# Editing an antibody Fv against a DUF982 protein

The target is a DUF982 domain-containing protein from Phyllobacterium.

Target sequence: MRRLRFESVTVETRHVGRYRVIASVDAAADFLAHDWPTEKGPIHLRARIACLDALENALSADEAREAFIEAAKESGILIRDDR

Starting Fv, numbered sequentially along each chain: VH: EVQLVESGAEVKKPGSSVKVSCKASGGDTSRYADTWVRQAPGQGLEWVGGFINYIGIPNYAQKFQGRVTITADESTSTAYMELTSLTSEDTAVYYCARILNSYEELKVPWGQGTLVTVSS VL: DIQLTQSPSSLSASVGDRVTITCQASQDIFYDFNWYQQKPGKAPNLLIYDADILATGVPSRFRGSGSGTDFTFTISSLQPEDIATYYCQQGYDNITTFGQGTRLEIK

In silico complex, binder last:
Amino acid sequence: MRRLRFESVTVETRHVGRYRVIASVDAAADFLAHDWPTEKGPIHLRARIACLDALENALSADEAREAFIEAAKESGILIRDDR
Amino acid sequence: EVQLVESGAEVKKPGSSVKVSCKASGGDTSRYADTWVRQAPGQGLEWVGGFINYIGIPNYAQKFQGRVTITADESTSTAYMELTSLTSEDTAVYYCARILNSYEELKVPWGQGTLVTVSS
Amino acid sequence: DIQLTQSPSSLSASVGDRVTITCQASQDIFYDFNWYQQKPGKAPNLLIYDADILATGVPSRFRGSGSGTDFTFTISSLQPEDIATYYCQQGYDNITTFGQGTRLEIK
Repeated sequence: MRRLRFESVTVETRHVGRYRVIASVDAAADFLAHDWPTEKGPIHLRARIACLDALENALSADEAREAFIEAAKESGILIRDDR
Repeated sequence: EVQLVESGAEVKKPGSSVKVSCKASGGDTSRYADTWVRQAPGQGLEWVGGFINYIGIPNYAQKFQGRVTITADESTSTAYMELTSLTSEDTAVYYCARILNSYEELKVPWGQGTLVTVSS
Repeated sequence: DIQLTQSPSSLSASVGDRVTITCQASQDIFYDFNWYQQKPGKAPNLLIYDADILATGVPSRFRGSGSGTDFTFTISSLQPEDIATYYCQQGYDNITTFGQGTRLEIK
């Protein structure tokens, strides 16, 4: 399935005051590849690989989500969710 | 099932303000986004603004910047939309909706709509 | 802001016909795209989300497709209860935009 859904993650975008809600591996992969707002570090690459692996059923959607969160933390764009 | 109930219809004079409430009941979700959409008679849907509960900062359509305030009271499960400096062009039905985005599905319950009439 | 151009603005068709409505976004929005149905006097109702996923309880004659900028909504065999206005909608970057609507009538 192209859209492996997971519990959403909210990130900052290139536009101040605008946020993106990412709720699938497909959307995470697209954001990593095309819309990443800052410099890409080594954890960004790991997240891209994790998303591709999940789309090939070699990794779970939740594991890809965790990798995406770590990339967002590396770049300082993760919106905290304390709820 | 989440249900949204809006406050009653209002008749307002130009230049005044209106505050519409939207009370949520049922369901138990900690993560949601409230949105406000209006529809003038015979017209299409127009987004007014929204509020993601854990971000806590509302976002507004550019058209309404400076005139609209969207707030929420989590202790009463009630969202509010206040629109100021009303004109006859603000006559519309105002809907609240709650976006419930889970890993299983997206659900969007809607309130019944609140008619706001602005006339001299 | 992202604009959605919905076509046609109105449509008349017979029961059993295939109905097609299109919507074009002013920029690439991937799959952050939904379709709503609104019957007179009622609130809108979500039919399709993420471009092609049917909401719970929506009949299988409704179908969505597309990604990026070009999106299509289809009713495979029109039924009398499908008389409504249909709206496309996007929520990319927490900013929401609706198309202008397509009013669907039965001949």

All structures and binding changes here are computed predictions, not measurements.

## The VH loops and VL CDR1

Round 1 makes VH Y54L/I55S in CDR2. VH Y54 hydrogen-bonds to target T10 and lies against T10, D81 and R83, while VH I55 touches target Y19 and I79. The edits are predicted to render the binder less potent than the starting design, which remains the current lead. The variant cannot be placed reliably on the target. Smaller side chains may cover this patch poorly, but the two effects cannot be separated.

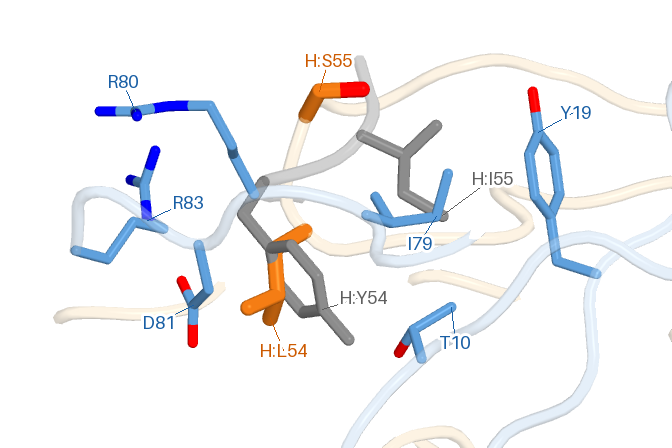
VH Y54L/I55S overlaid on the earlier pose near target T10, Y19, I79, D81 and R83, with old side chains gray, new ones orange and target residues blue. Throughout, dashed lines are the polar contacts of just the one model drawn; some don't hold up in repeat predictions, and the text doesn't count them.

Round 2 makes VH N53L/VL Y31W. VH N53 rests against target R83, and VL Y31 against target R3. After these edits, the binder is expected to hold the target far more loosely than the current lead does, and both are dropped. No dependable binding geometry emerges. The bulky tryptophan may fit badly, or leucine may be a poor neighbor for the charged R83.

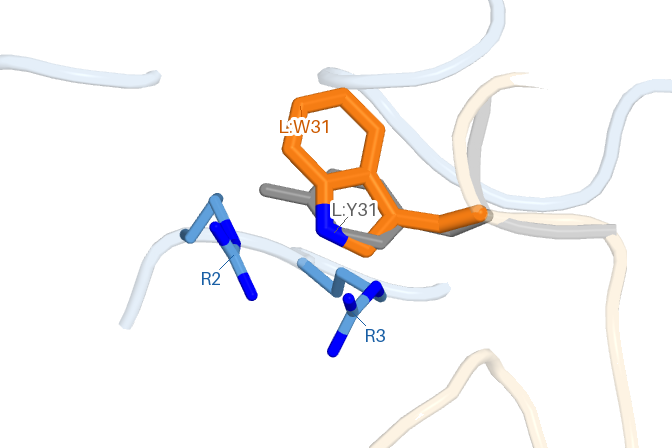
VL Y31W overlaid on the earlier pose, beside target R2 and R3.

Round 3 makes VH S102T/Y103A in CDR3. VH S102 forms a backbone hydrogen bond with target R5, and VH Y103 leans on target F6. With the pair in place, the target is predicted to be engaged better, and this becomes the current lead. Threonine keeps the backbone bond and alanine still touches F6, so that contact apparently needs no aromatic ring. The contacts do not explain the gain itself.

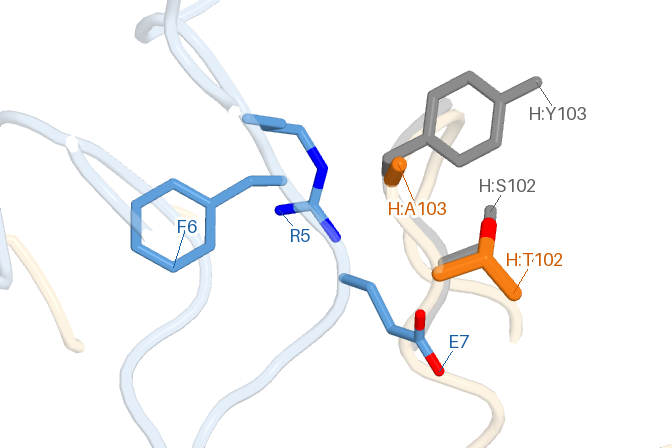
VH S102T/Y103A beside target R5, F6 and E7.

## VL CDR3 and the surroundings of target R5

Round 4 makes VL N94S. The asparagine touches target Y19, pairs with it backbone to backbone, and makes a further hydrogen bond to its main chain. In the model, the mutant should bind about as the current lead does, so asparagine stays. Serine keeps all three interactions, suggesting that a small polar side chain suffices. Added contacts elsewhere, from VH to target I79 and G17, bring no clear benefit.

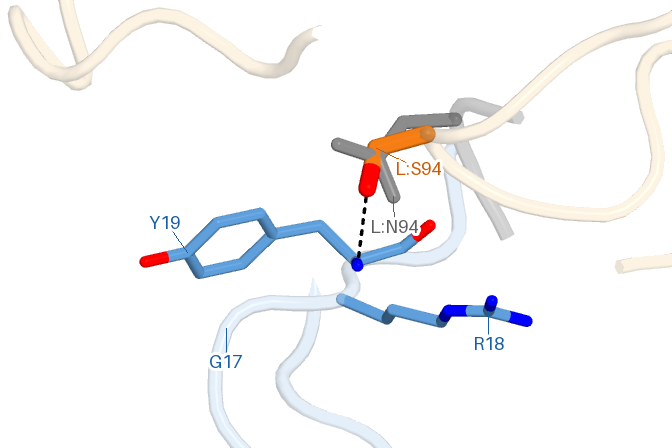
VL N94S beside target G17, R18 and Y19.

Round 5 makes VH E104N/VL Y92Q. VH E104 only grazes target R5, whereas VL Y92 lies along target R20 and hydrogen-bonds to R20 and D35. For this variant, the computed strength of binding shrinks, and it is set aside. Asparagine still grazes R5, but glutamine loses both bonds and hardly reaches R20. VL F30 also leaves target D26 and A27. Losing the tyrosine is the likelier cause, though removing a negative charge near R5 may contribute.

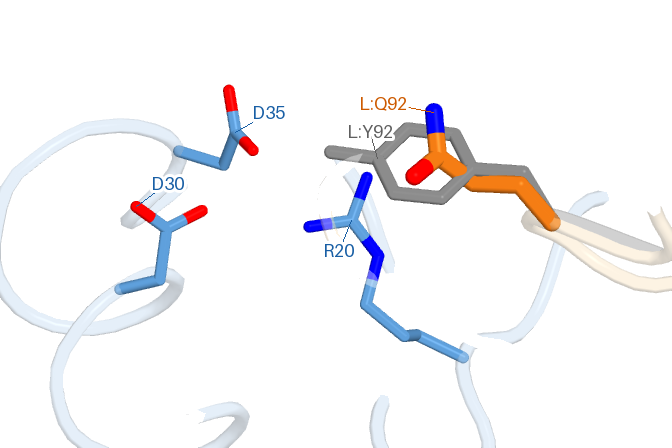
VL Y92Q with target R20, D30 and D35.

Round 6 makes VL Y49H, at a framework position that just brushes target R5. With histidine in place, the modelled binder appears to underperform the current lead, so tyrosine stays. Histidine makes fuller contact with R5, but the salt bridge from VL D1 to target R18 and the backbone bond from VL D50 to target R3 disappear. Those polar losses probably outweigh the local gain.

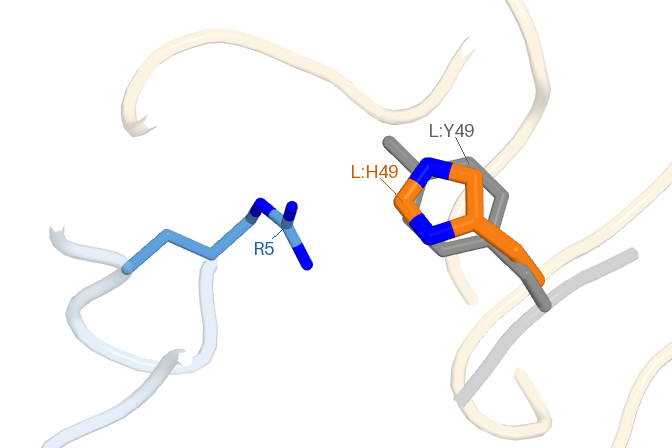
VL Y49H next to target R5.

## The CDR1 and CDR3 loops of both chains

Round 7 makes VH R31K/VL Y31F. VH R31 hydrogen-bonds to target S8 and sits against D81 in a salt bridge, while VL Y31 touches target R3. The edits render the binder more potent in the prediction, and both join the current lead. Lysine keeps the arginine's contacts and also bridges to target E7, as arginine does in the starting design. Phenylalanine keeps R3 and adds target D26 and A27. Better charge pairing or a snugger ring without its hydroxyl could each account for the gain.

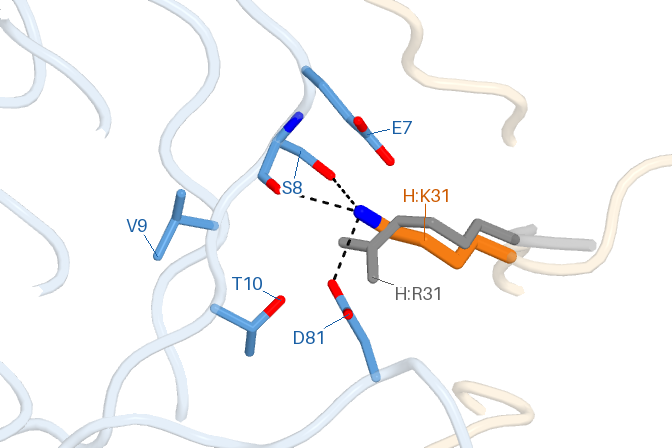
VH R31K among target E7, S8 and D81.

Round 8 makes VL F30I/F31W. VL F30 rests on target D26 and D30, and VL F31 on target R3, D26 and A27. After the edits, the binder is predicted to grip far more loosely than the current lead, which stands. The model gives no trustworthy placement. Both variants with tryptophan at VL 31 fare very poorly, hinting at a size limit, although each carries a second edit.

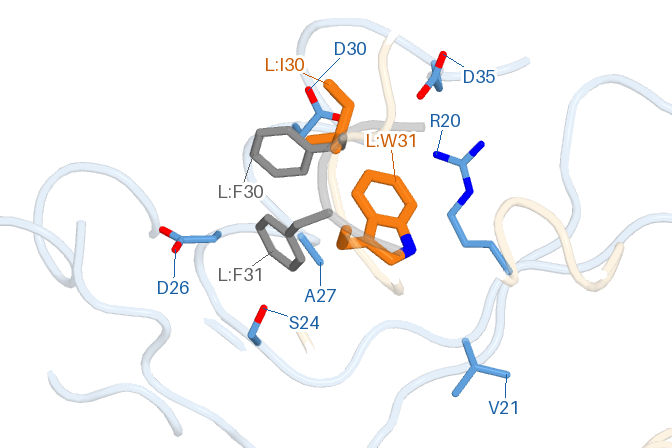
VL F30I/F31W near target D26, A27 and D30.

Round 9 makes VH N101H/VL N94T. VH N101 hydrogen-bonds to target R5, and VL N94 bonds twice to the backbone of target Y19. With these in place, predicted engagement is worse than the current lead's, and neither is kept. Histidine finds no stable partner, while threonine touches Y19 but retains only the backbone-to-backbone bond. The binder shifts, gaining contacts at target G17, Y19 and V21 as VH K31 loses target E7 and S8. The lost polar anchors probably matter more than the new contacts.

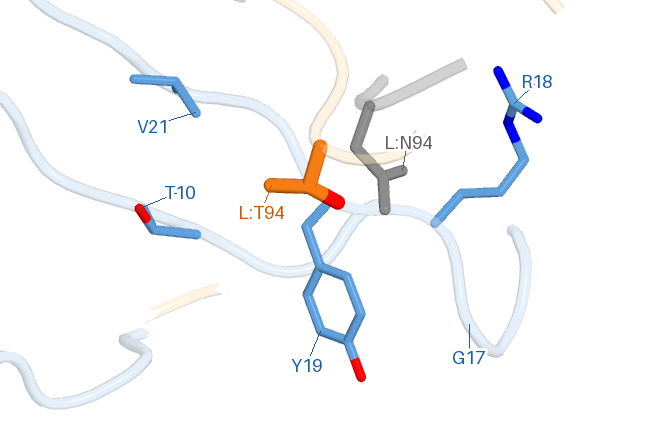
VL N94T with target G17, R18, Y19 and V21.

Round 10 makes VL F30Y, on the ring that touches target D26 and D30. The mutant is expected to bind about as avidly as the current lead, which keeps phenylalanine. Tyrosine holds D30 and trades D26 for target H34, apparently an even exchange at a site with room for a hydroxyl.

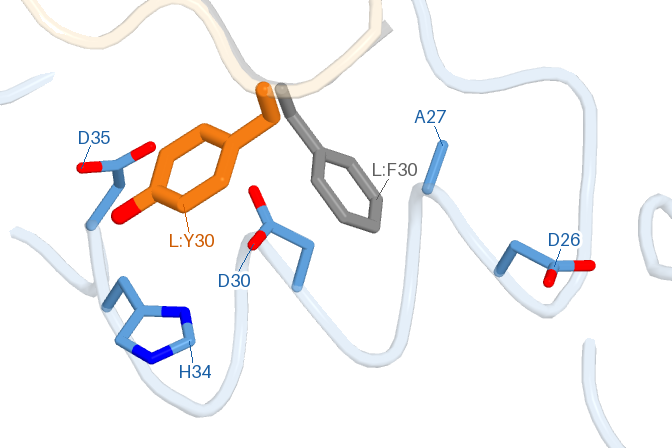
VL F30Y beside target D26, D30 and H34.

Round 11 makes VL Y92W/D93I. VL Y92 bonds to target R20 and D35, while VL D93 forms a salt bridge with R20 and touches target T13 and R18. Predicted binding strength shrinks for this variant, so the current lead is unchanged. Tryptophan makes no lasting contact, isoleucine touches target V21 instead, and VL N94 loses its backbone pairing with target Y19 while gaining a bond to G17. Neither new residue engages R20, which plausibly explains the decline.

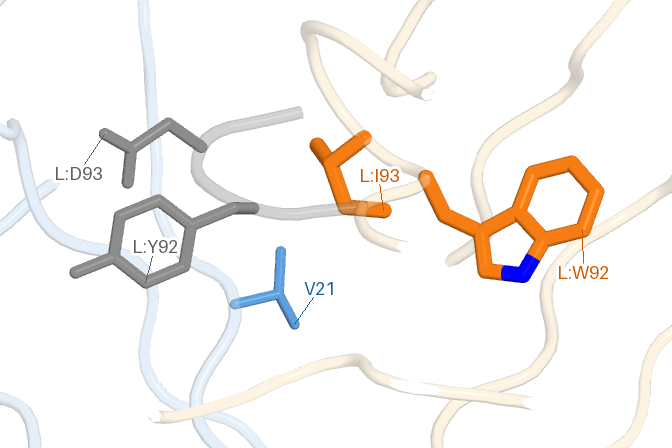
VL Y92W/D93I near target V21, with the earlier binder overlaid on the new pose.

Round 12 makes VH N101L/VL Y92D. VH N101 bonds to target R5, and VL Y92 to target R20 and D35. With both edits in place, the modelled binder appears to underperform the current lead by a wide margin and is discarded. Its position on the target is uncertain. Leucine's side chain cannot hydrogen-bond, and aspartate is much shorter than tyrosine and could repel D35, so both sites may suffer.

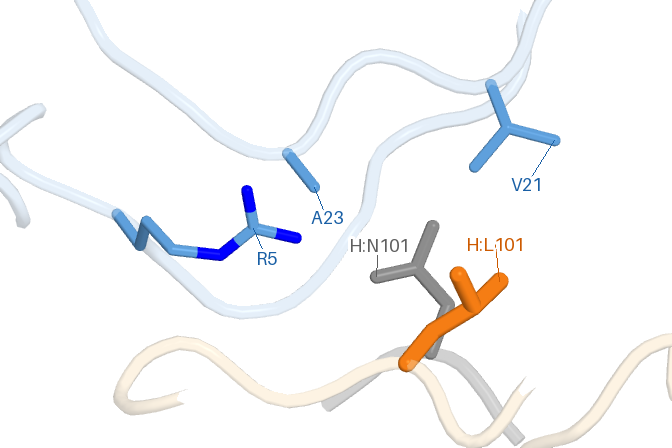
VH N101L with target R5, V21 and A23.

## The CDR2 and CDR3 loops of both chains

Round 13 makes VL I53D in CDR2, where isoleucine only skims target R3. The edit is predicted to render the binder more potent, and it enters the current lead. Aspartate makes only glancing contact with target M1, R2 and R3, and VL F30 loses its contact with target D26. No new salt bridge appears, so the likely benefit is longer-range attraction to the target's arginine-rich N-terminus.

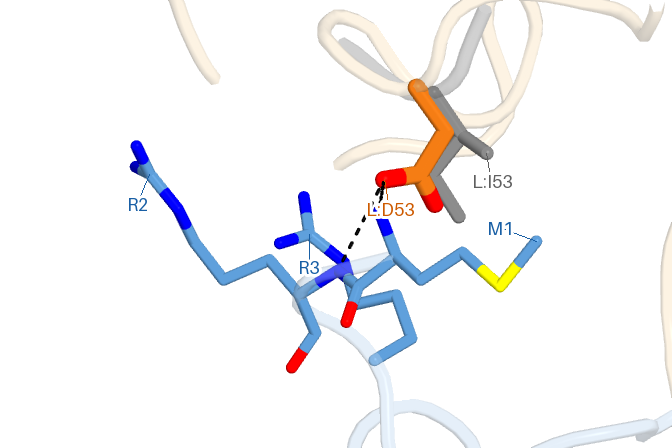
VL I53D beside target M1, R2 and R3.

Round 14 makes VH I52L/N101H. VH I52 has no consistent target contact, and VH N101 bonds to target R5. After these edits, the binder's computed hold is far looser than the current lead's, and both are dropped. No reliable complex emerges. Histidine may again forfeit the R5 bond, as in round 9, and leucine could disturb the shape of CDR2.

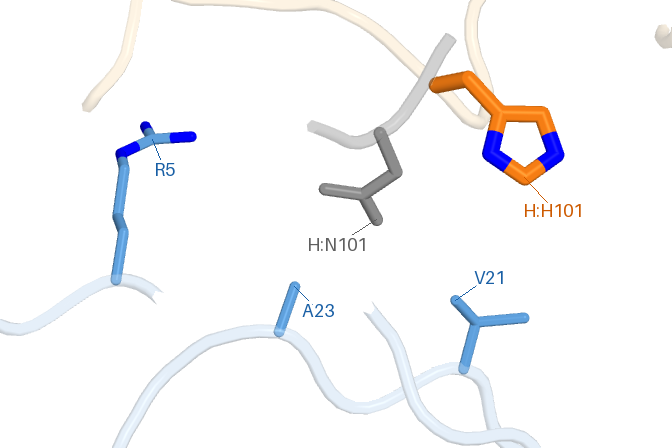
VH N101H near target R5, V21 and A23.

Round 15 makes VH N101H/VL D93E. VH N101 bonds to target R5, while VL D93 touches target R18 and pairs with the charge of R20. With these in place, the target is predicted to be engaged far worse than by the current lead, which stands. The new contacts cannot be read with confidence. Glutamate keeps the charge, but its extra length may misalign the salt bridge, adding to any cost of histidine.

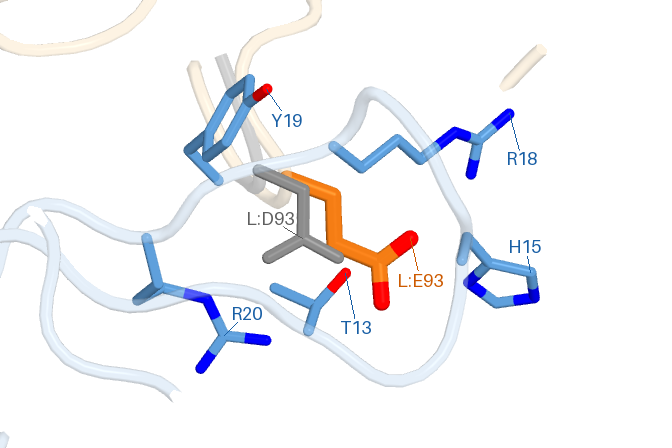
VL D93E overlaid on the earlier pose, near target T13, R18 and R20.

Round 16 makes VL Y92F/N94T. VL Y92 lies on target R20 and bonds to R20 and D35, and VL N94 bonds to the backbone of target Y19. By prediction, the mutant should bind far less avidly than the current lead, and it is not kept. Phenylalanine still lies on R20 but makes neither bond, while threonine touches target R18 and loses Y19. VH Y54 also leaves target I79. The missing hydroxyl and threonine's branch near the backbone may both undermine this loop's hydrogen bonding.

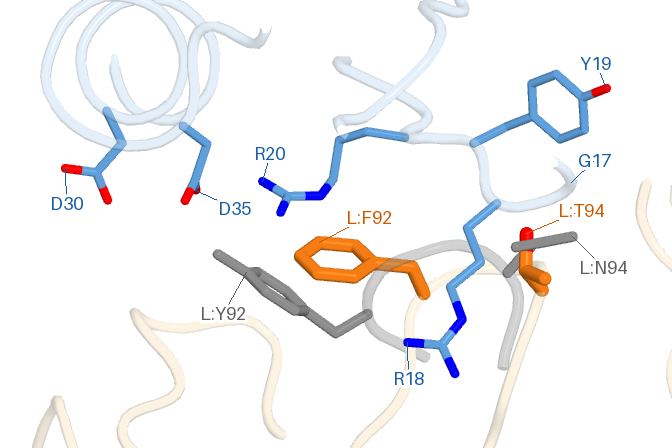
VL Y92F/N94T with target R18, Y19, R20 and D35.

## The whole interface

The best design carries VH R31K/S102T/Y103A and VL Y31F/I53D. It is predicted to bind far better than the starting design, with a confidently modelled interface.

Final sequence: VH: EVQLVESGAEVKKPGSSVKVSCKASGGDTSKYADTWVRQAPGQGLEWVGGFINYIGIPNYAQKFQGRVTITADESTSTAYMELTSLTSEDTAVYYCARILNTAEELKVPWGQGTLVTVSS VL: DIQLTQSPSSLSASVGDRVTITCQASQDIFFDFNWYQQKPGKAPNLLIYDADDLATGVPSRFRGSGSGTDFTFTISSLQPEDIATYYCQQGYDNITTFGQGTRLEIK

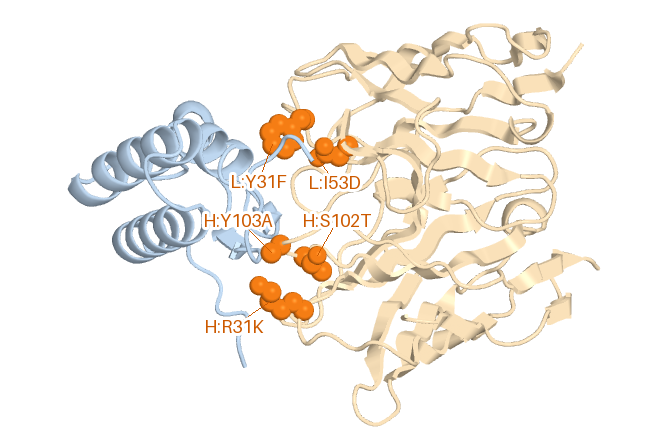
The final complex, with the target pale blue, the binder pale orange and side chains that differ from the start as orange spheres.

The predictions favor a binder that meets the target's arginines with acidic and polar groups. VL D50 pairs with target R5, VL D52 with R3, VL D1 with R18 and VL D93 with R20, and a further aspartate at VL 53 helps. The target's acidic E7 and D81 take the opposite charge, supplied by lysine at VH 31.

They also favor keeping the hydrogen bonds of tyrosine at VL 92, asparagine at VH 101, and asparagine or serine at VL 94. Packing comes from VH Y54 and I55, phenylalanine at VL 31, and phenylalanine or tyrosine at VL 30, while threonine and alanine suffice at VH 102 and 103.

Variants are disfavored when they replace VL Y92, VL D93 or VH N101, shrink VH 54 and 55, or put tryptophan at VL 31 or threonine at VL 94. Those warnings all come from paired edits, so the blame is inferred. Only histidine at VL 49 is predicted to weaken binding when tested alone.